# Side-chain swaps in a minibinder against a PASTA domain-containing protein

The surface covered by the binder, on a PASTA domain-containing protein from Actinomycetaceae, comprised a loop bearing phenylalanine, proline and methionine, a neighboring patch of tyrosine and arginine, and an exposed strand edge. The 71-residue minibinder laid its second and third helices across the loop and the patch, and ran its C-terminal loop along the strand.

Target sequence: MGLFSRKKKVKVDFAAVDSPDKAGALVARGALARVFLVPPQRGGFEGPMNSVYVTPEAAEEKMRCDAEVDELERRGQVSKYACDLEYDENGPSRVARSITVQGKSQDDAVVYSRTVSVW

Starting binder sequence: SRRKVRRILKRLAEEFRELLESRSRASVREVLEAAEKELKKMAKDPKEFDEYVFLLRKYMNGYYIPLSSSR

In silico complex, binder last:
Amino acid sequence: MGLFSRKKKVKVDFAAVDSPDKAGALVARGALARVFLVPPQRGGFEGPMNSVYVTPEAAEEKMRCDAEVDELERRGQVSKYACDLEYDENGPSRVARSITVQGKSQDDAVVYSRTVSVW
Amino acid sequence: SRRKVRRILKRLAEEFRELLESRSRASVREVLEAAEKELKKMAKDPKEFDEYVFLLRKYMNGYYIPLSSSR
């Protein structure tokens, strides 16, 4: 008899993730995901200065946002990429509360803006 | 001295953001490596380094990366 239990989502206490070691352990379990502030196609690389911790769902959404900015750049509508982070104001959490991805024209007009919520 | 460190990190965050926004000054890799090097100089151990990375990230508000098809 194969024991099947319903897949139960691990509930992450985002406020308690107060170190990169804790965040990394949750990434290894699939409860968090690591994304890059500067995506690899823009010259970013893995390292402490470029790593951002979010949920897997938020990571997928950020990837879609980045791809949309890439498309707008191919169409000549965007020449600048911006990625803003929001963290819990007074807390120690290493998990971003949100990520805002923007594509801007040469004149700094916002052509694309999407906020990815995490917690 | 915690106040002095926070002032330095805020100044560094502004400087690194400006470098990332400039197409003619430094590559993204050079800026990220310079930031890491400065924080390693300031930190006495890996835990303090992590704390400084975290604070620098909170102070850097808005990254504007020039996009270039020729680079």

All structures and effects on binding described here were computed, and none was measured. Each candidate was made by swapping binder residues in the template, the best design up to that point, and was compared with it.

## The helices and the target's loops

The first candidate combined F54D and K58V in helix 3 and ranked far worse than the starting design. In the template, binder Phe54 lay against target Tyr87, Pro92, Ser93 and Arg94, while binder Lys58 met Tyr87 and hydrogen-bonded to the backbone of target Glu89. The candidate could not be placed reliably on the target. Putting a charge where an aromatic ring had been was a plausible cause, although the swaps were not separated.

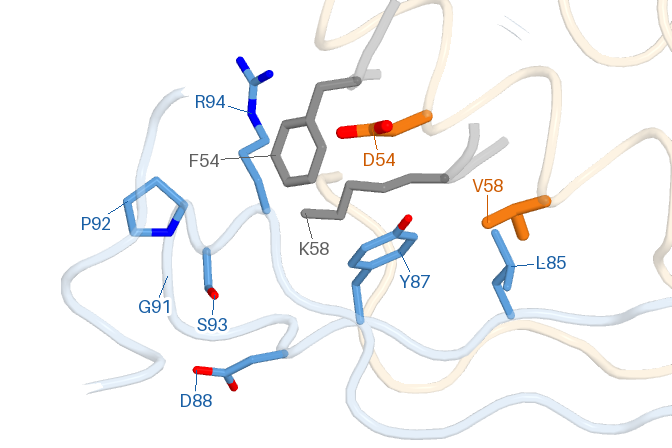
F54D and K58V near target Tyr87, Pro92, Ser93 and Arg94, with old side chains in gray, new ones in orange and target residues in blue. Here and below, any dashes link polar atoms that lie close in one sampled model; the text follows the consensus of the predictions, so the two can differ.

Pairing E33R in helix 2 with L56P in helix 3 was predicted to impair binding severely. Binder Glu33 had only grazed target Phe45, as binder Leu56 had target Met49, and the new sequence gave no dependable model of the complex. Proline lacks the backbone hydrogen that a helix relies on, so a disrupted helix 3 was the likelier explanation, though Arg33 may have contributed.

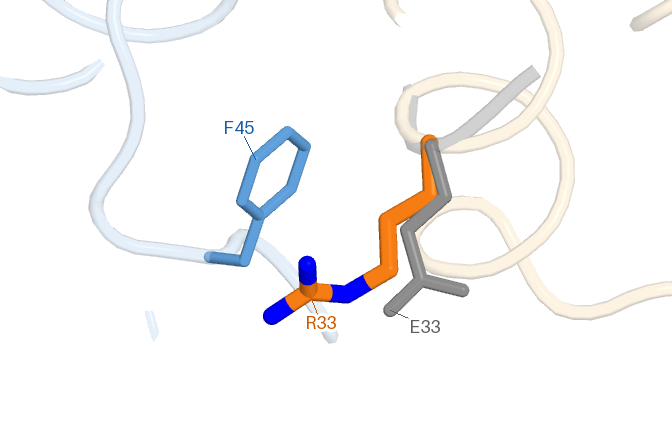
E33R beside target Phe45.

V53T, in helix 3, was predicted to be harmless. Binder Val53 had rested on target Met49, and the similarly shaped threonine touched both Met49 and Pro48. The site appeared to tolerate a hydroxyl without profiting from it, and the template was unchanged.

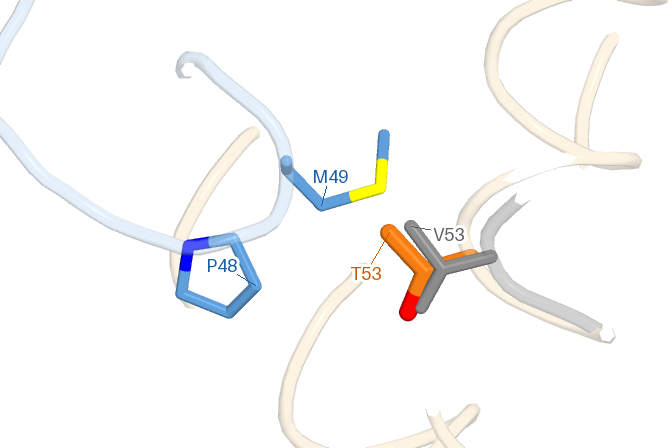
V53T beside target Pro48 and Met49.

A candidate carrying K58I ranked about the same as the template. Isoleucine gave up the lysine's hydrogen bond to the backbone of target Glu89 and kept only marginal contact with target Tyr87. That bond, probably in competition with water, seemed to be worth little. The swap was not kept.

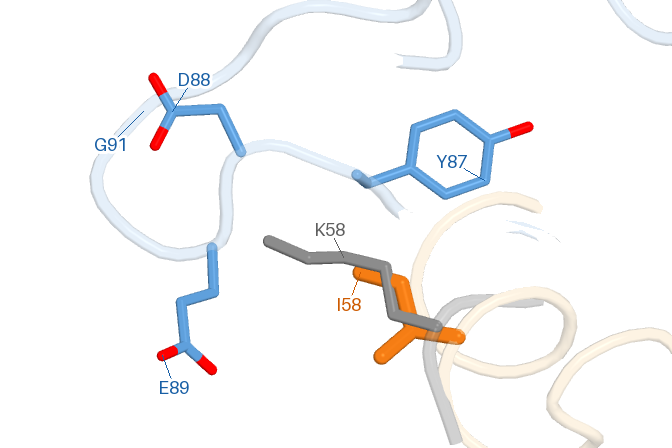
K58I near target Tyr87, Asp88, Glu89 and Gly91.

R57L, also in helix 3, was predicted to improve binding. Binder Arg57 had hydrogen-bonded to the backbone of target Ser51, whereas leucine sat loosely among target Leu37, Pro48, Met49, Ser51 and Tyr87. These surroundings were largely nonpolar, so removing a partly buried charge may have outweighed the lost bond. Elsewhere, binder Val53 gained contact with target Pro48, and binder Tyr64 exchanged target Lys104 for Lys80. This candidate became the template.

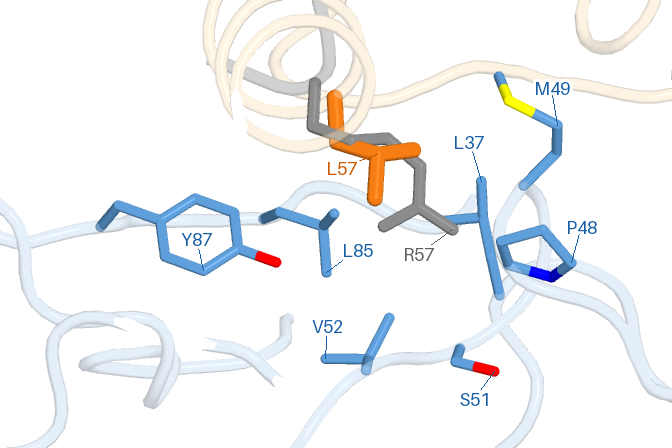
R57L among target Leu37, Pro48, Met49, Ser51 and Tyr87.

Predicted affinity was lower when L32Y was added in helix 2. Binder Leu32 had fitted against target Phe45 and Asn50. Tyrosine kept these contacts, reached target Met49 and hydrogen-bonded to Asn50, but binder Phe49 lost touch with target Pro48. The larger ring may have shifted the seating of the helices, at a cost that its new contacts did not repay.

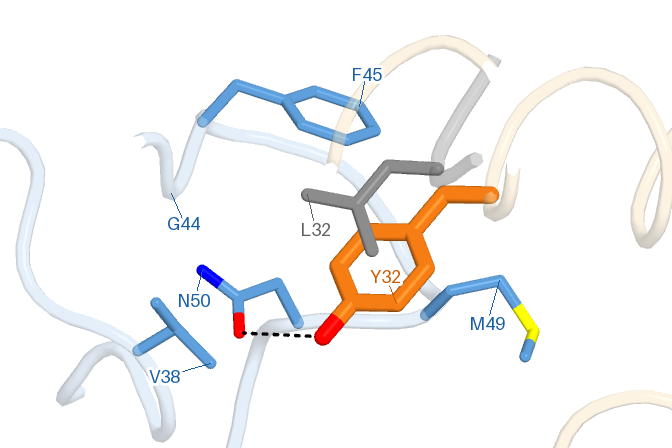
L32Y near target Phe45, Met49 and Asn50.

D50S, in helix 3, left predicted affinity essentially unchanged and was not adopted. Binder Asp50 had touched target Pro20; serine instead hydrogen-bonded to target Arg94, while binder Glu51 lost its salt bridge to that arginine. The gain and the losses may have offset each other.

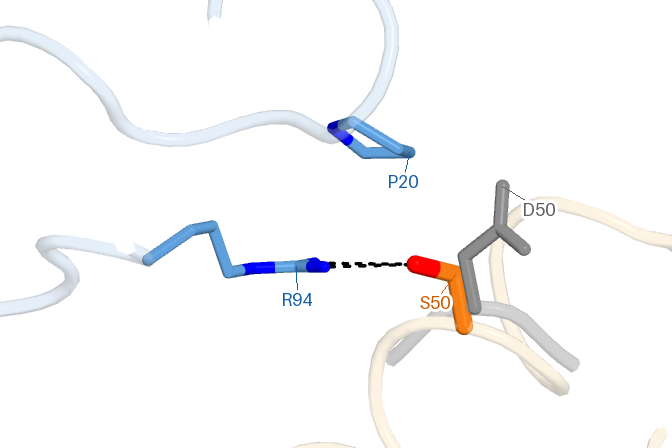
D50S near target Pro20 and Arg94.

The charge reversal K47E was predicted to be harmless. Neither lysine nor glutamate at this helix 3 position made lasting contact with the target, which fitted the lack of effect. The template retained Lys47.

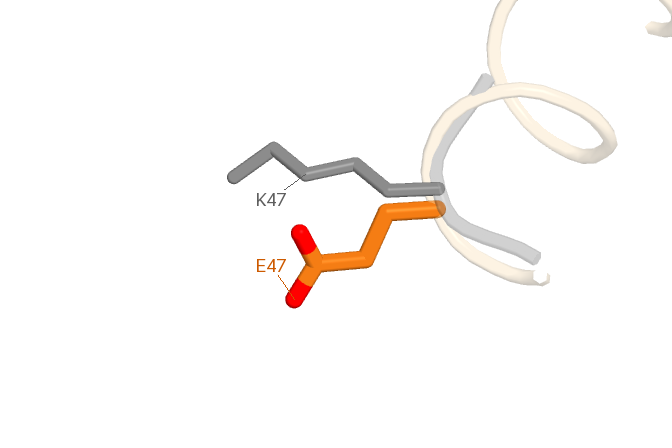
K47E, with no target residue near enough to be drawn.

## The C-terminal loop and the adjoining helical face

With N61Y and S68H together in its C-terminal loop, the binder was predicted to bind worse. Tyr61, like the asparagine before it, only brushed target Asp84 and Leu85. His68 made a glancing contact with target Glu73, where serine had had no stable partner, and binder Tyr64 moved from target Lys80 back to Lys104. These contacts did not explain the decline or show which swap caused it.

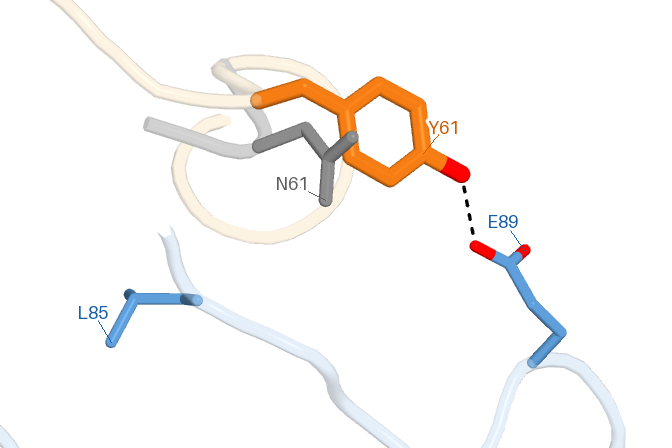
N61Y near target Leu85 and Glu89.

A candidate combining E36A in helix 2 with K58I ranked worse. Binder Glu36 had leaned on target Pro48, whereas alanine scarcely reached target Met49. Ile58 lay against target Tyr87 and Glu89 but could not replace the lysine's hydrogen bonds to the backbone of target Asp88 and Gly91. The earlier neutrality of K58I pointed toward E36A, though only tentatively, since the template and the lysine's partners had changed in between.

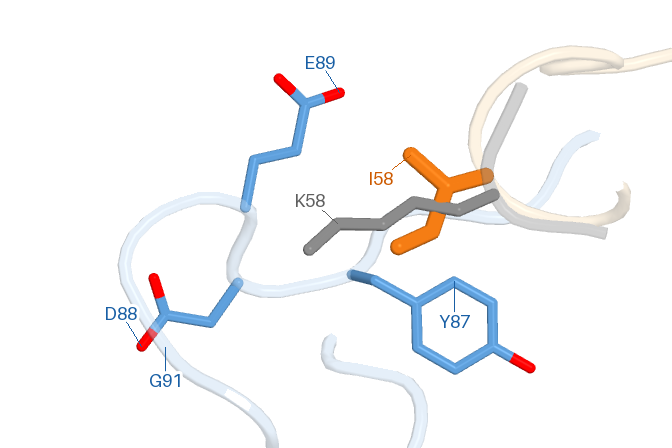
K58I beside target Tyr87, Asp88, Glu89 and Gly91.

F54M alone was predicted to be harmful. Methionine preserved the contacts with target Tyr87 and Arg94 but not those with Pro92 and Ser93, and the salt bridge from binder Glu51 to target Arg94 disappeared. Hydrophobicity by itself seemed insufficient here: a flat, rigid ring probably filled this patch better than a flexible chain.

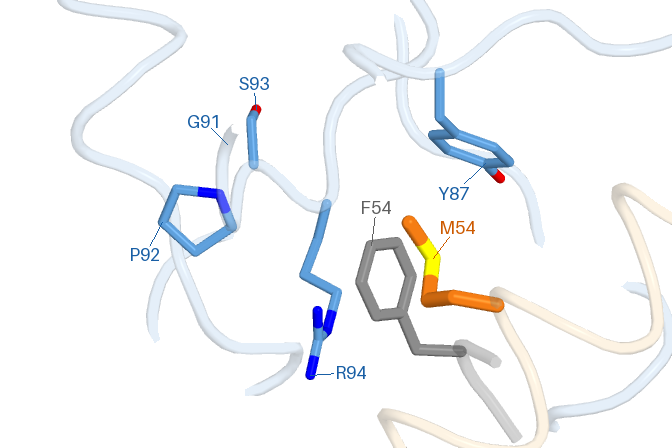
F54M near target Tyr87, Pro92, Ser93 and Arg94.

D50Q ranked level with the template and was not carried forward. Glutamine touched target Pro20 just as aspartate had. Together with the serine result, this suggested that binder position 50 did not need a negative charge.

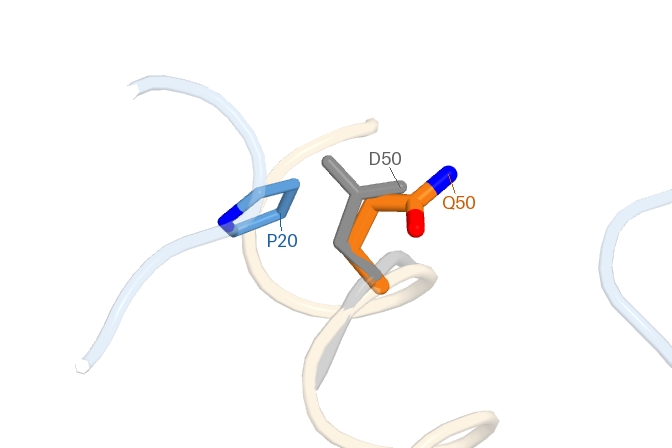
D50Q beside target Pro20.

## The strand edge and the patches beside it

The double swap Y64N and I65W, in the C-terminal loop, was predicted to bind far better. Binder Ile65 had touched target Val38 and formed a main-chain hydrogen bond with target Tyr81. Tryptophan kept that bond and spread across target Leu37, Val38 and Tyr81. At binder position 64, asparagine retained the tyrosine's contact with target Lys80, gave up Ala82 and hydrogen-bonded to Lys104.

Farther away, binder Glu33, Met60 and Asn61 gained contacts with target Phe45, Met49 and Asp84, respectively, while binder Phe54 drew back from target Pro92 and Ser93. Fuller coverage of a hydrophobic patch by the indole ring was a plausible source of the gain, as was the new polar bond, but neither swap was tested alone. Both joined R57L in the template.

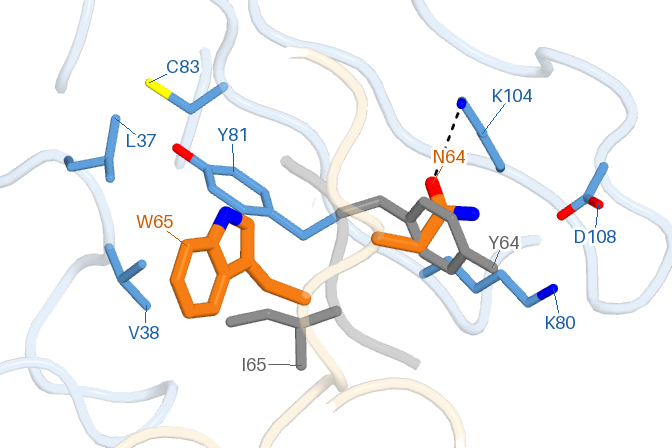
Y64N and I65W near target Leu37, Val38, Lys80, Tyr81 and Lys104.

On this template, N61S lowered predicted affinity. Binder Asn61 had lain against target Asp84 and hydrogen-bonded to the backbone of target Leu85. Serine bonded to both, but the backbone of binder Gly62 switched from target Asp84 to Cys83, and binder Leu32 and Met60 lost contact with target Met49. The shorter side chain may have made its bonds at the expense of the fit nearby.

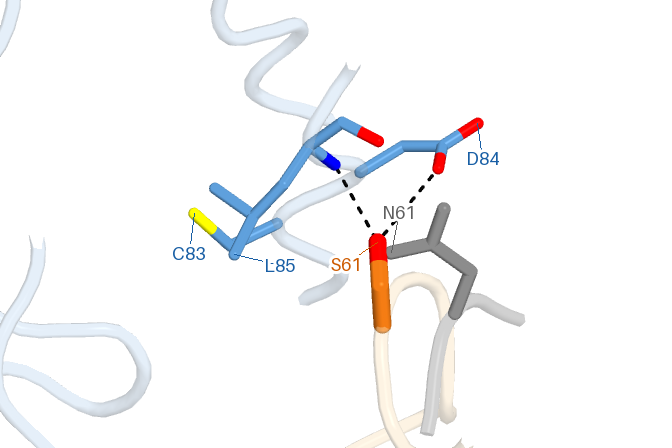
N61S beside target Cys83, Asp84 and Leu85.

Removing that side chain with N61G was predicted to impair binding. Glycine bonded to target Leu85 through the main chain but no longer touched Asp84. As with serine, binder Gly62 lost its bond to target Asp84 and binder Met60 left target Met49, and new contacts along helix 3 did not compensate. The shared losses suggested that asparagine helped hold this part of the loop in position.

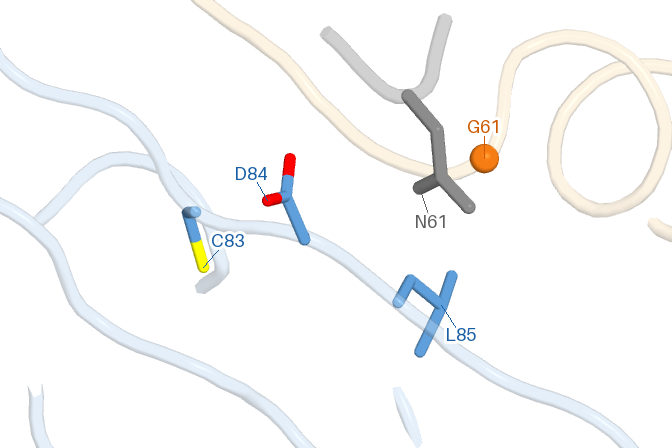
N61G beside target Cys83, Asp84 and Leu85.

R29K in helix 2, combined with F54N in helix 3, ranked far worse. Binder Arg29 had lain on target Phe45, and binder Phe54 on target Tyr87 and Arg94. No trustworthy bound arrangement emerged for the candidate. The result agreed with the other losses of the Phe54 ring, although a contribution from R29K could not be excluded.

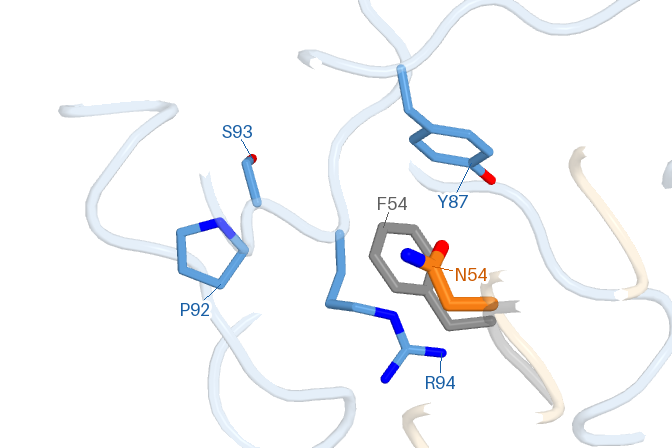
F54N near target Tyr87, Pro92, Ser93 and Arg94.

## The interface as a whole

The best design carried R57L, Y64N and I65W. It ranked far better than the starting binder, and its interface was predicted with confidence.

Final binder sequence: SRRKVRRILKRLAEEFRELLESRSRASVREVLEAAEKELKKMAKDPKEFDEYVFLLLKYMNGYNWPLSSSR

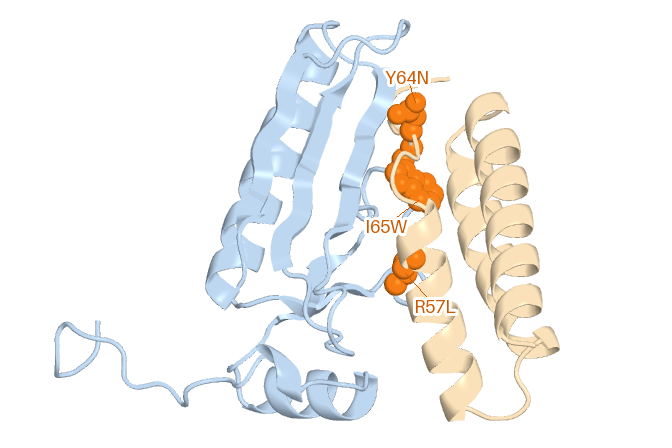
The whole final complex, with the target in pale blue, the binder in pale orange and the side chains changed by R57L, Y64N and I65W as orange spheres.

The predictions favored a binder that met the target's Phe45, Pro48 and Met49 loop with nonpolar side chains of moderate size: leucine rather than arginine at binder position 57, and leucine rather than tyrosine at 32. They favored phenylalanine at 54, against target Tyr87 and Arg94. Along the strand edge, they favored asparagine at binder position 61 and the combination of a small hydrogen-bonding residue at 64 with a large aromatic at 65, whose backbone paired with target Tyr81. Binder Leu67 also made broad contact there, but was never varied.

Binder positions 47, 50, 53 and 58 tolerated the single swaps tried, without predicted gain. The predictions argued against replacing the ring at 54 or shrinking Asn61 and, less certainly because the evidence came from paired swaps, against proline within helix 3 or alanine at 36. They also disfavored extra hydrogen bonds that came at the expense of nonpolar contact with target Pro48 and Met49.